# Side-chain replacements in a minibinder against an EXOIII domain protein

The target is an EXOIII domain protein from Malacoplasma iowae, and the sequence used may represent a single domain of it.

Target sequence: MRDYVAMFILKTILRNKVEIQQVSIVFIHNGSFKYMTRFIKNGVKQSWDAIDVADAFNDLKKVFKDKIIILKNDDNVDLQILQHIFEKKMNEKFDNKIIDISKEAKLKGHKSTKLSSLLKEYDINIKNNRGLPVSVYKSQLLFLLASKMLGIR

Starting binder, 65 residues: QEPEFTDEEYAKAVEIQQIFQEEIMYDEDPDTAEEYAAQMKKAGFSEEDIELFASIYEFEQKRKQ

Co-folded model of the target and the binder:
């Protein structure tokens, strides 16, 4: 059975410029959801603990290496970001297999591929009671959505 | 020809969006300028910031079509 990691890239795209704020992953370890998150230096806003994107992905890949990554890859944006970072910033190839929630939703004939619509469709109604960052919470939602939609763990 | 907005206005719009995304993105996926504006109003953003962001967002969405 192959291990899965859900990833959410919190970003803005205006004027075709991508500014990454945070990257989070969620995975199951010993029967419990675990997460890892990194704040990313960008040209607009700097958390004191933000780091360079290459350093962030060097940390994160220790967890997601050889795993299938669950993404919501609308218009292929997230995969292109990952490929760019690995190739141009890390001098590596991004070769993880991905599950694209939006693509899978289209294949199943869902009317809308919006995250909120899919969550309602699959009766996923968890609240962020712990006050987790949005990107961590959304990574968890993507994992649960993939689990219900595709029968994965 | 088409820059209706200055570089400073674009930078401010990105900053507004980044702050917004840290605060409200638990259940809702705003898609249109109107949806963003409504949610930003609930989150307590000023009318001035909302109008700037929504105008730029709408312009960018139309440009992509």
């Amino acid at each position: 059975m192959r291990d899965y990691v859900a990833m959410f890239i919190l970003k803005t795209i205006l004027r075709n410029k991508v500014e990454i704020q945070q990257v989070s992953i969620v995975f199951i370890h010993n029967g419990s959801f675990k997460y890892m998150t990194r704040f990313i230096k960008n040209g607009v806003k700097q958390s004191w603990d933000a780091i360079d994107v290459a350093d962030a992905f060097n940390d994160l890949k220790k967890v997601f290496k050889d795993k299938i990554i669950i993404l919501k890859n609308d218009d292929n944006v997230d995969l292109q970001i990952l490929q760019h970072i690995f190739e141009k910033k890390m001098n590596e190839k991004f070769d993880n297999k991905i599950i694209d929630i939006s693509k899978e939703a289209k294949l199943k004939g869902h009317k809308s591929t919006k995250l909120s619509s899919l969550l309602k469709e699959y009766d996923i109604n968890i609240k962020n009671n712990r006050g987790l960052p949005v990107s961590v919470y959304k990574s968890q939602l993507l994992f649960l959505l993939a689990s219900k939609m595709l029968g994965i763990r | 020809q088409e820059p209706e907005f200055t570089d400073e206005e674009y930078a401010k719009a990105v900053e507004i969006q980044q702050i917004f995304q840290e605060e409200i993105m638990y259940d809702e996926d705003p898609d249109t300028a109107e949806e963003y504006a409504a949610q930003m109003k609930k989150a307590g953003f000023s009318e001035e910031d909302i109008e700037l962001f929504a105008s730029i967002y709408e312009f960018e969405q139309k440009r992509k079509q």

The site combines strand residues, including target L10 to L14 and Q21, with loops bearing R15, V44, K114 and N128 and a helical patch at V134, Y137 and K138. The binder lays its first helix against the strands, reaches K114 and Y137 with the loop that follows, and meets L14 and R15 with its third helix.

All structures and binding outcomes here come from computation, not from experiment. Each round alters the parent, meaning the best design up to that point.

## Round 1. E22→F and E35→P

For E22→F with E35→P, predicted binding deteriorates sharply relative to the parent. Binder E22, in helix 1, only grazes target Q21 and V134, whereas E35, in helix 2, forms a salt bridge with target K114. Proline removes that charge and may distort the helix, though phenylalanine could share the blame. The variant cannot be placed reliably on the target and is discarded.

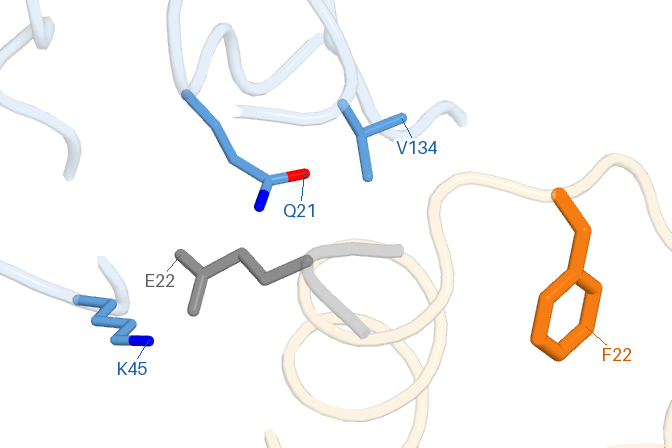
E22→F near target Q21, K45 and V134, overlaid on the parent's pose, with the old side chain gray, the new one orange and target residues blue. Each close-up shows one of several predicted models, with close polar atoms joined by dashes; the discussion ignores those that don't recur across predictions.

## Round 2. Y26→W

Next to the parent, the Y26→W variant is predicted to bind worse. The binder's loop tyrosine rests against target N128, V134 and Y137. Tryptophan's larger ring may fit this spot poorly, although its position is too uncertain to show a clash. The parent stands.

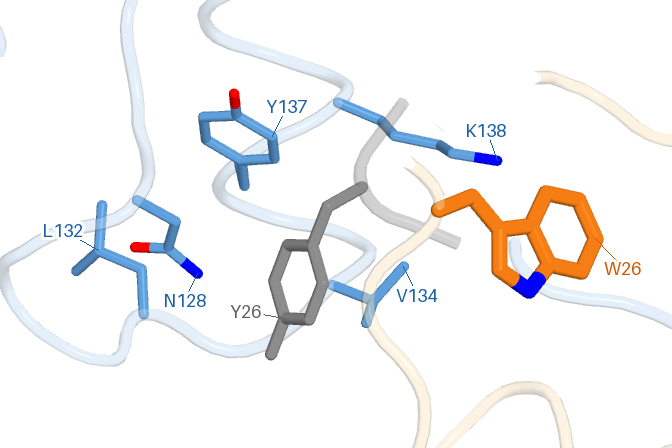
Y26→W beside target N128, V134 and Y137.

## Round 3. Y10→L and Y26→I

In terms of predicted binding, Y10→L with Y26→I is a long step backward from the parent. Binder Y10, in helix 1, lies against target R15, and an aromatic face suits arginine's flat, charged group in a way leucine cannot. Isoleucine meanwhile puts a branched hydrocarbon by the partly polar patch around target N128. Either could explain the loss, but no dependable complex emerges, and both are dropped.

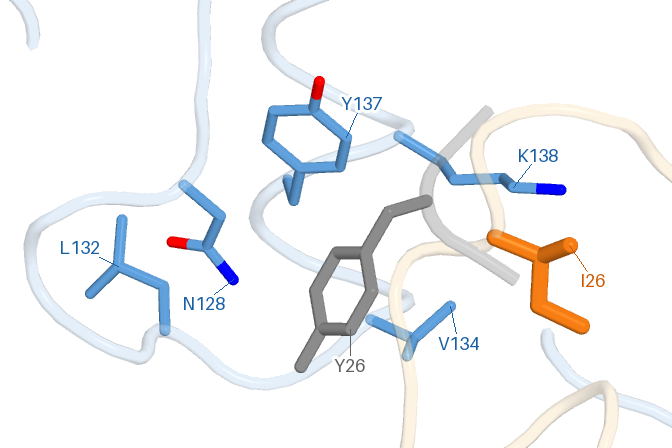
Y26→I overlaid on the parent's pose, with target N128, V134 and Y137.

## Round 4. Y26→W and D31→E

Y26→W with D31→E probably impairs binding, according to the prediction. Binder D31, also in the loop, only brushes target K114, and glutamate offers the same charge with longer reach. The binding arrangement remains unresolved. Since tryptophan alone also loses ground, the pair says little about glutamate except that it brings no rescue. Neither is kept.

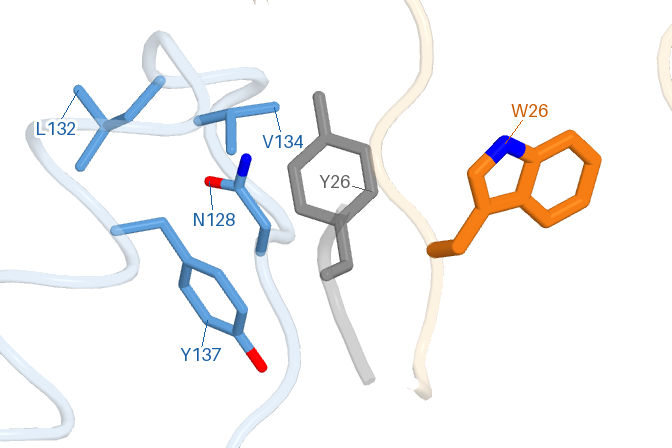
Y26→W overlaid on the parent's pose, near target N128, L132 and Y137.

## Round 5. A11→W and V14→M

With A11→W and V14→M in place, predicted binding falls. In helix 1, binder A11 hardly reaches target V44, while V14 sits against both L14 and V44 of the target. The replacements are hydrophobic but larger, so they may overfill this space. The model offers no firm placement to test that idea, and the parent is retained.

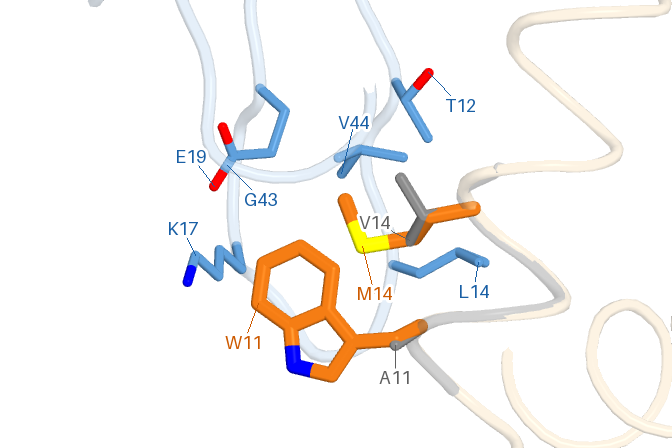
V14→M and A11→W around target T12, L14 and V44.

## Round 6. Y57→E and E60→D

Once Y57→E and E60→D are made, the binder is expected to grip the target far more loosely than the parent does. In helix 3, binder Y57 skims target L14, while E60 leans on L14 and hydrogen-bonds to the R15 backbone. One replacement puts a charge near the leucine and the other shortens the hydrogen-bonding side chain. Their effects cannot be separated, the variant's position is uncertain, and it is set aside.

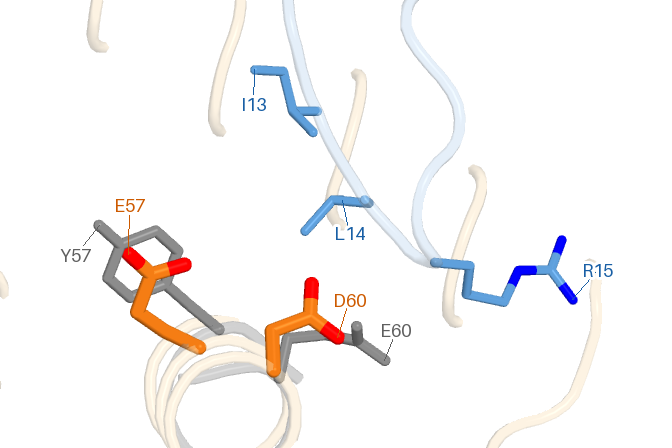
E60→D and Y57→E beside target I13, L14 and R15.

## Round 7. E35→Y and E60→M

For E35→Y with E60→M, computed binding deteriorates greatly against the parent. Tyrosine cannot reproduce the salt bridge from binder helix 2 to target K114, and methionine lacks the carboxylate with which helix 3 meets the target R15 backbone. Losing two polar anchors plausibly explains why no convincing complex forms. The parent keeps both acids.

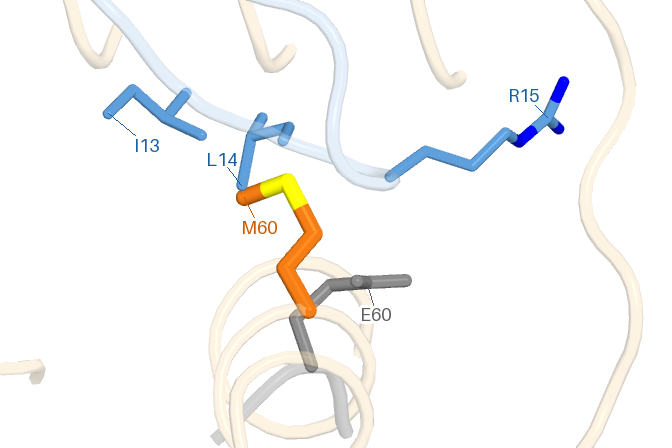
E60→M overlaid on the parent's pose, next to target L14 and R15.

## Round 8. M25→A and R63→Y

Compared with the parent, the variant carrying M25→A and R63→Y binds worse in the model. Binder M25, in the loop, hydrogen-bonds to target K138 through its backbone, which alanine could also do. R63, in helix 3, has only marginal contact with target R15 and N16. These contacts do not explain the decline, and the variant, with no trustworthy placement, is dropped.

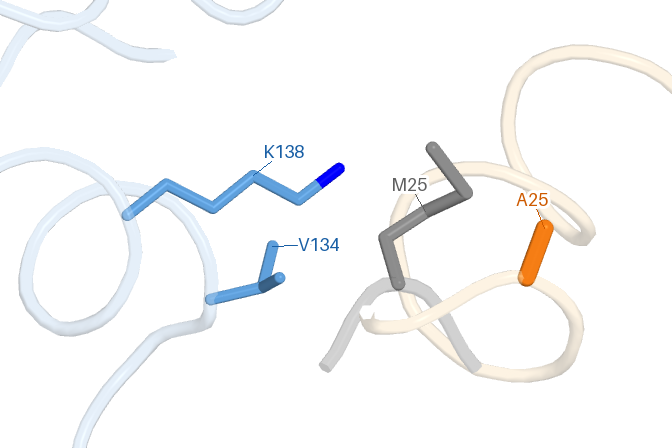
M25→A near target V134 and K138.

## Round 9. Y10→E and Q18→N

For predicted binding, Y10→E with Q18→N is a major step backward. Glutamate could pair with target R15 but gives up the ring that covers it. Binder Q18, further along helix 1, bonds to target Q21 through its backbone and lies against Q21 and V44, a span the shorter asparagine may not cover. The complex becomes ill defined, and neither replacement survives.

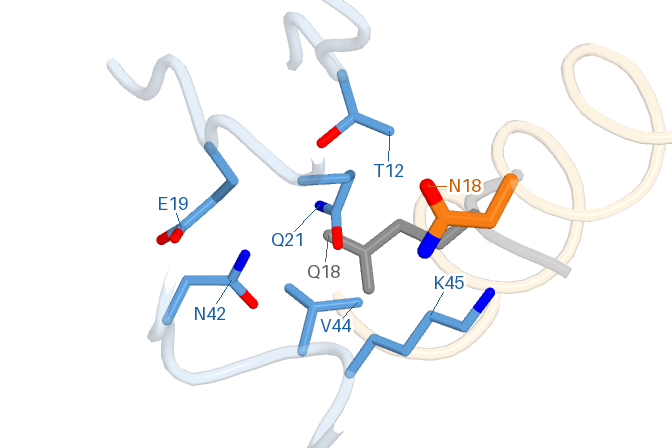
Q18→N among target Q21, N42 and V44.

## Round 10. V14→I and E15→R

The calculation indicates that V14→I with E15→R probably impairs binding. Both helix 1 residues contact target V44, and binder V14 also meets target L14. Isoleucine adds bulk, while arginine reverses a charge near target K45. Crowding and repulsion are both possible, but the new contacts cannot be established. The parent continues.

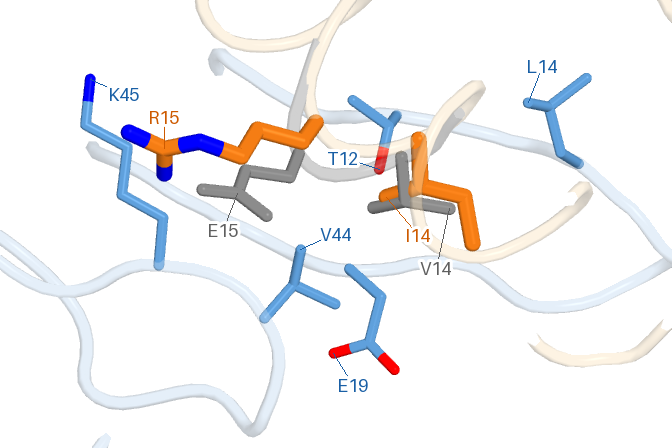
V14→I and E15→R facing target L14, V44 and K45.

## Round 11. E22→V

With E22→V in place, modelled binding falls. The helix 1 glutamate scarcely meets target Q21 and V134, so its direct contacts explain little, and the variant has no secure placement. Attraction to nearby target K45 may matter, which would also fit the result with phenylalanine. Glutamate stays.

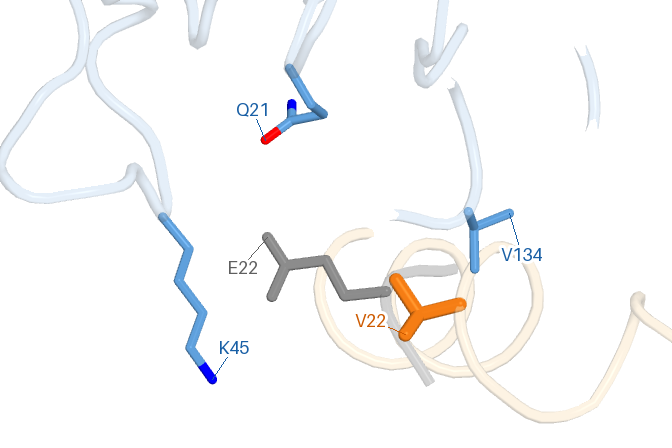
E22→V with target Q21, K45 and V134.

## Round 12. Q21→W and E22→N

Once Q21→W and E22→N are made, the predicted grip is much looser than the parent's. Binder Q21, in helix 1, lies against target L10 and hydrogen-bonds to the K11 backbone and to the target's own Q21. A bulky indole is unlikely to preserve this network, and asparagine again removes the neighbouring charge. No reliable arrangement is found, and the pair is rejected.

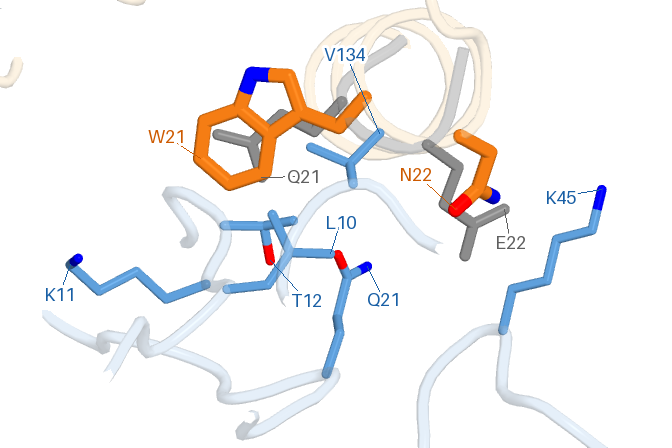
Q21→W and E22→N near target L10, K11, Q21 and K45.

## Round 13. Y10→W and E60→D

For Y10→W with E60→D, predicted binding improves relative to the parent. Where the helix 1 tyrosine covered target R15, tryptophan covers both R15 and L14. In helix 3, aspartate preserves glutamate's contact with L14 and its bond to the R15 backbone. Elsewhere, binder Y26 loses its packing with target V134, and binder I56 with target L14.

The broader ring is a plausible source of the gain, though neither replacement is tested alone. Aspartate's tolerance here also casts suspicion on Y57→E in round 6. This variant becomes the parent.

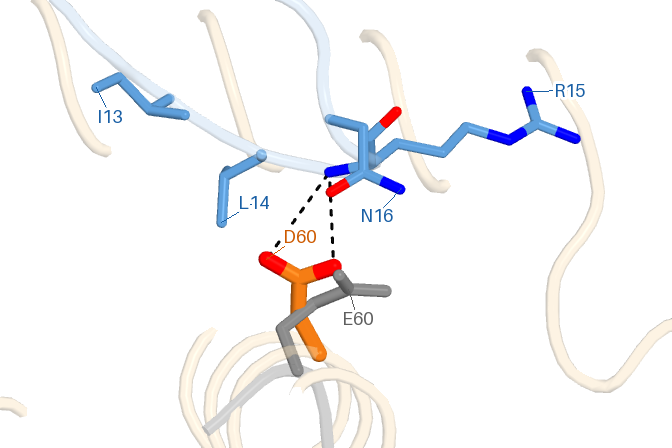
E60→D beside target L14, R15 and N16.

## Round 14. I19→Q

Next to the parent, the I19→Q variant is predicted to bind about equally well. The helix 1 isoleucine just grazes target K45, and glutamine makes no lasting target contact. The position appears peripheral, and the parent is unchanged.

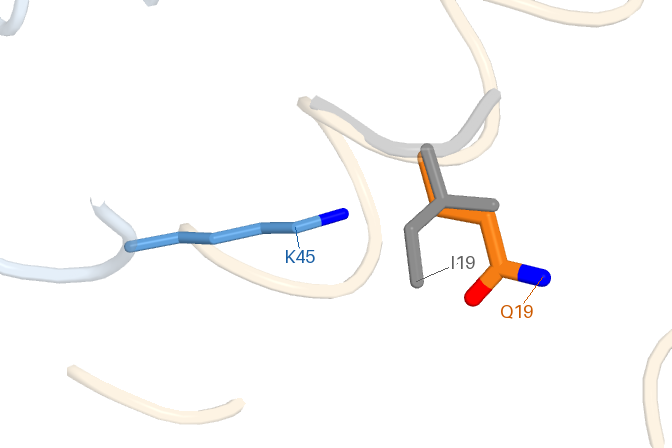
I19→Q near target K45.

## Round 15. A13→E and E15→K

In terms of modelled binding, A13→E with E15→K is a large step backward. In this parent, the two helix 1 residues only brush the target, A13 at L14 and E15 at V44. Glutamate brings charge toward a leucine, while lysine, like arginine in round 10, may be repelled by target K45. Both remain conjectures because the complex is poorly defined. The pair is discarded.

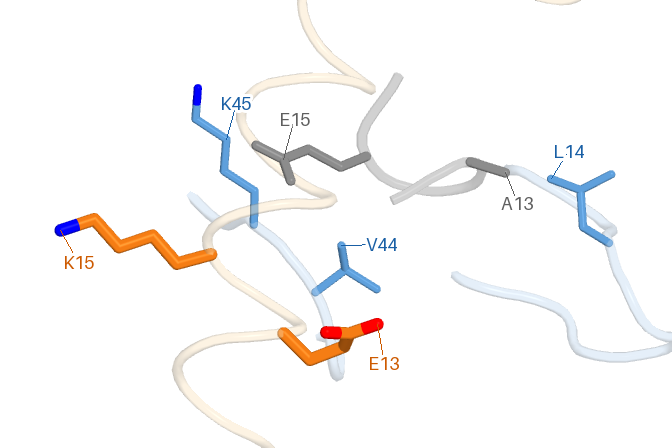
A13→E and E15→K overlaid on the parent's pose, with target L14, V44 and K45.

## Round 16. Y26→D and E28→V

Y26→D with E28→V probably improves binding, the model suggests. In this parent's loop, Y26 only skims target Y137 and K138, whereas aspartate settles against Y137 and hydrogen-bonds to K138 through its backbone. Binder position 28 trades a faint contact with target S116 for one with K138. A small acid may suit this lysine-flanked patch better than tryptophan or isoleucine, although valine's share is unknown and those earlier variants had a different parent. Both replacements are carried forward.

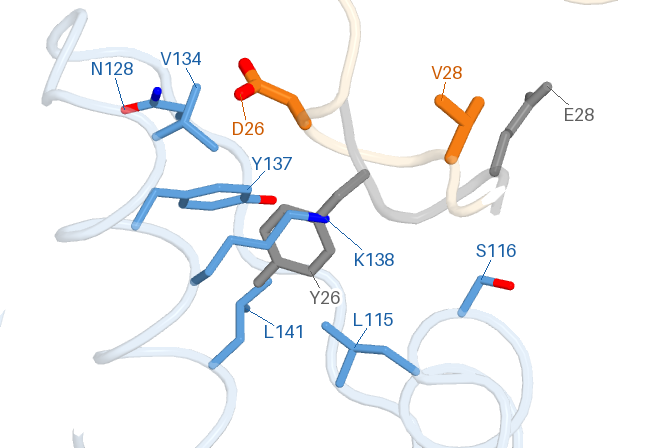
Y26→D and E28→V among target S116, N128, Y137 and K138.

## Round 17. I24→H

With I24→H in place, predicted binding rises. Neither side chain, at the end of helix 1, keeps steady contact with the target, and binder Q18 loses its packing with target V44. The contacts do not account for the gain, which may be indirect. Histidine is adopted.

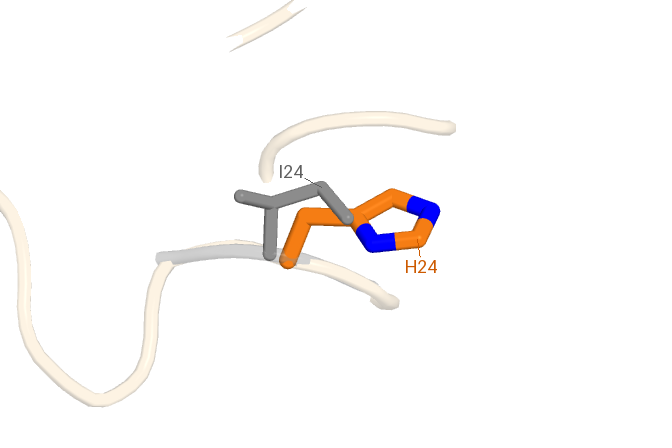
I24→H, with no target residue close enough to be drawn.

## The resulting design and what the predictions favor

The best design carries Y10→W, I24→H, Y26→D, E28→V and E60→D. It is predicted to bind far better than the starting binder, with a confidently modelled interface.

Final sequence: QEPEFTDEEWAKAVEIQQIFQEEHMDDVDPDTAEEYAAQMKKAGFSEEDIELFASIYEFDQKRKQ

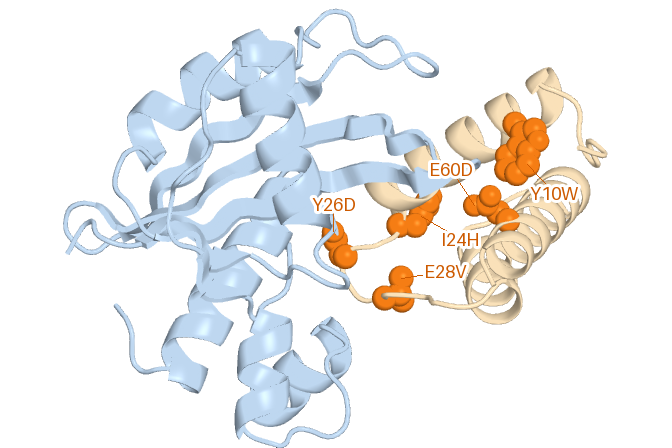
The whole final complex, with the target pale blue, the binder pale orange and side chains that differ from the start as orange spheres.

Around target L14, R15 and V44, the predictions favor a broad aromatic at binder position 10 and a compact hydrophobe at 14. Acids complete this patch, with binder D7 pairing with R15 and D60 bonding to its backbone. Along the strands they favor glutamines: binder Q17 rests on target T12, Q18 bonds to target Q21 and N42, and binder Q21 bonds to target K11 and Q21.

The lysine-rich remainder appears to call for carboxylates. Binder E22 pairs with target K45, D29 and D31 pair with K114, and D29 also bonds to L115 and S116. Binder D26 bonds to N128 and lies against Y137, while the backbone at 25 and 26 engages K138.

The predictions disfavor tryptophan at binder position 26 and valine at 22, each tested alone. With less certainty, because the replacements came in pairs, they argue against a nonaromatic residue at 10, added bulk at 14 or 21, positive charge at 15, and removing the acid at 35 or 60.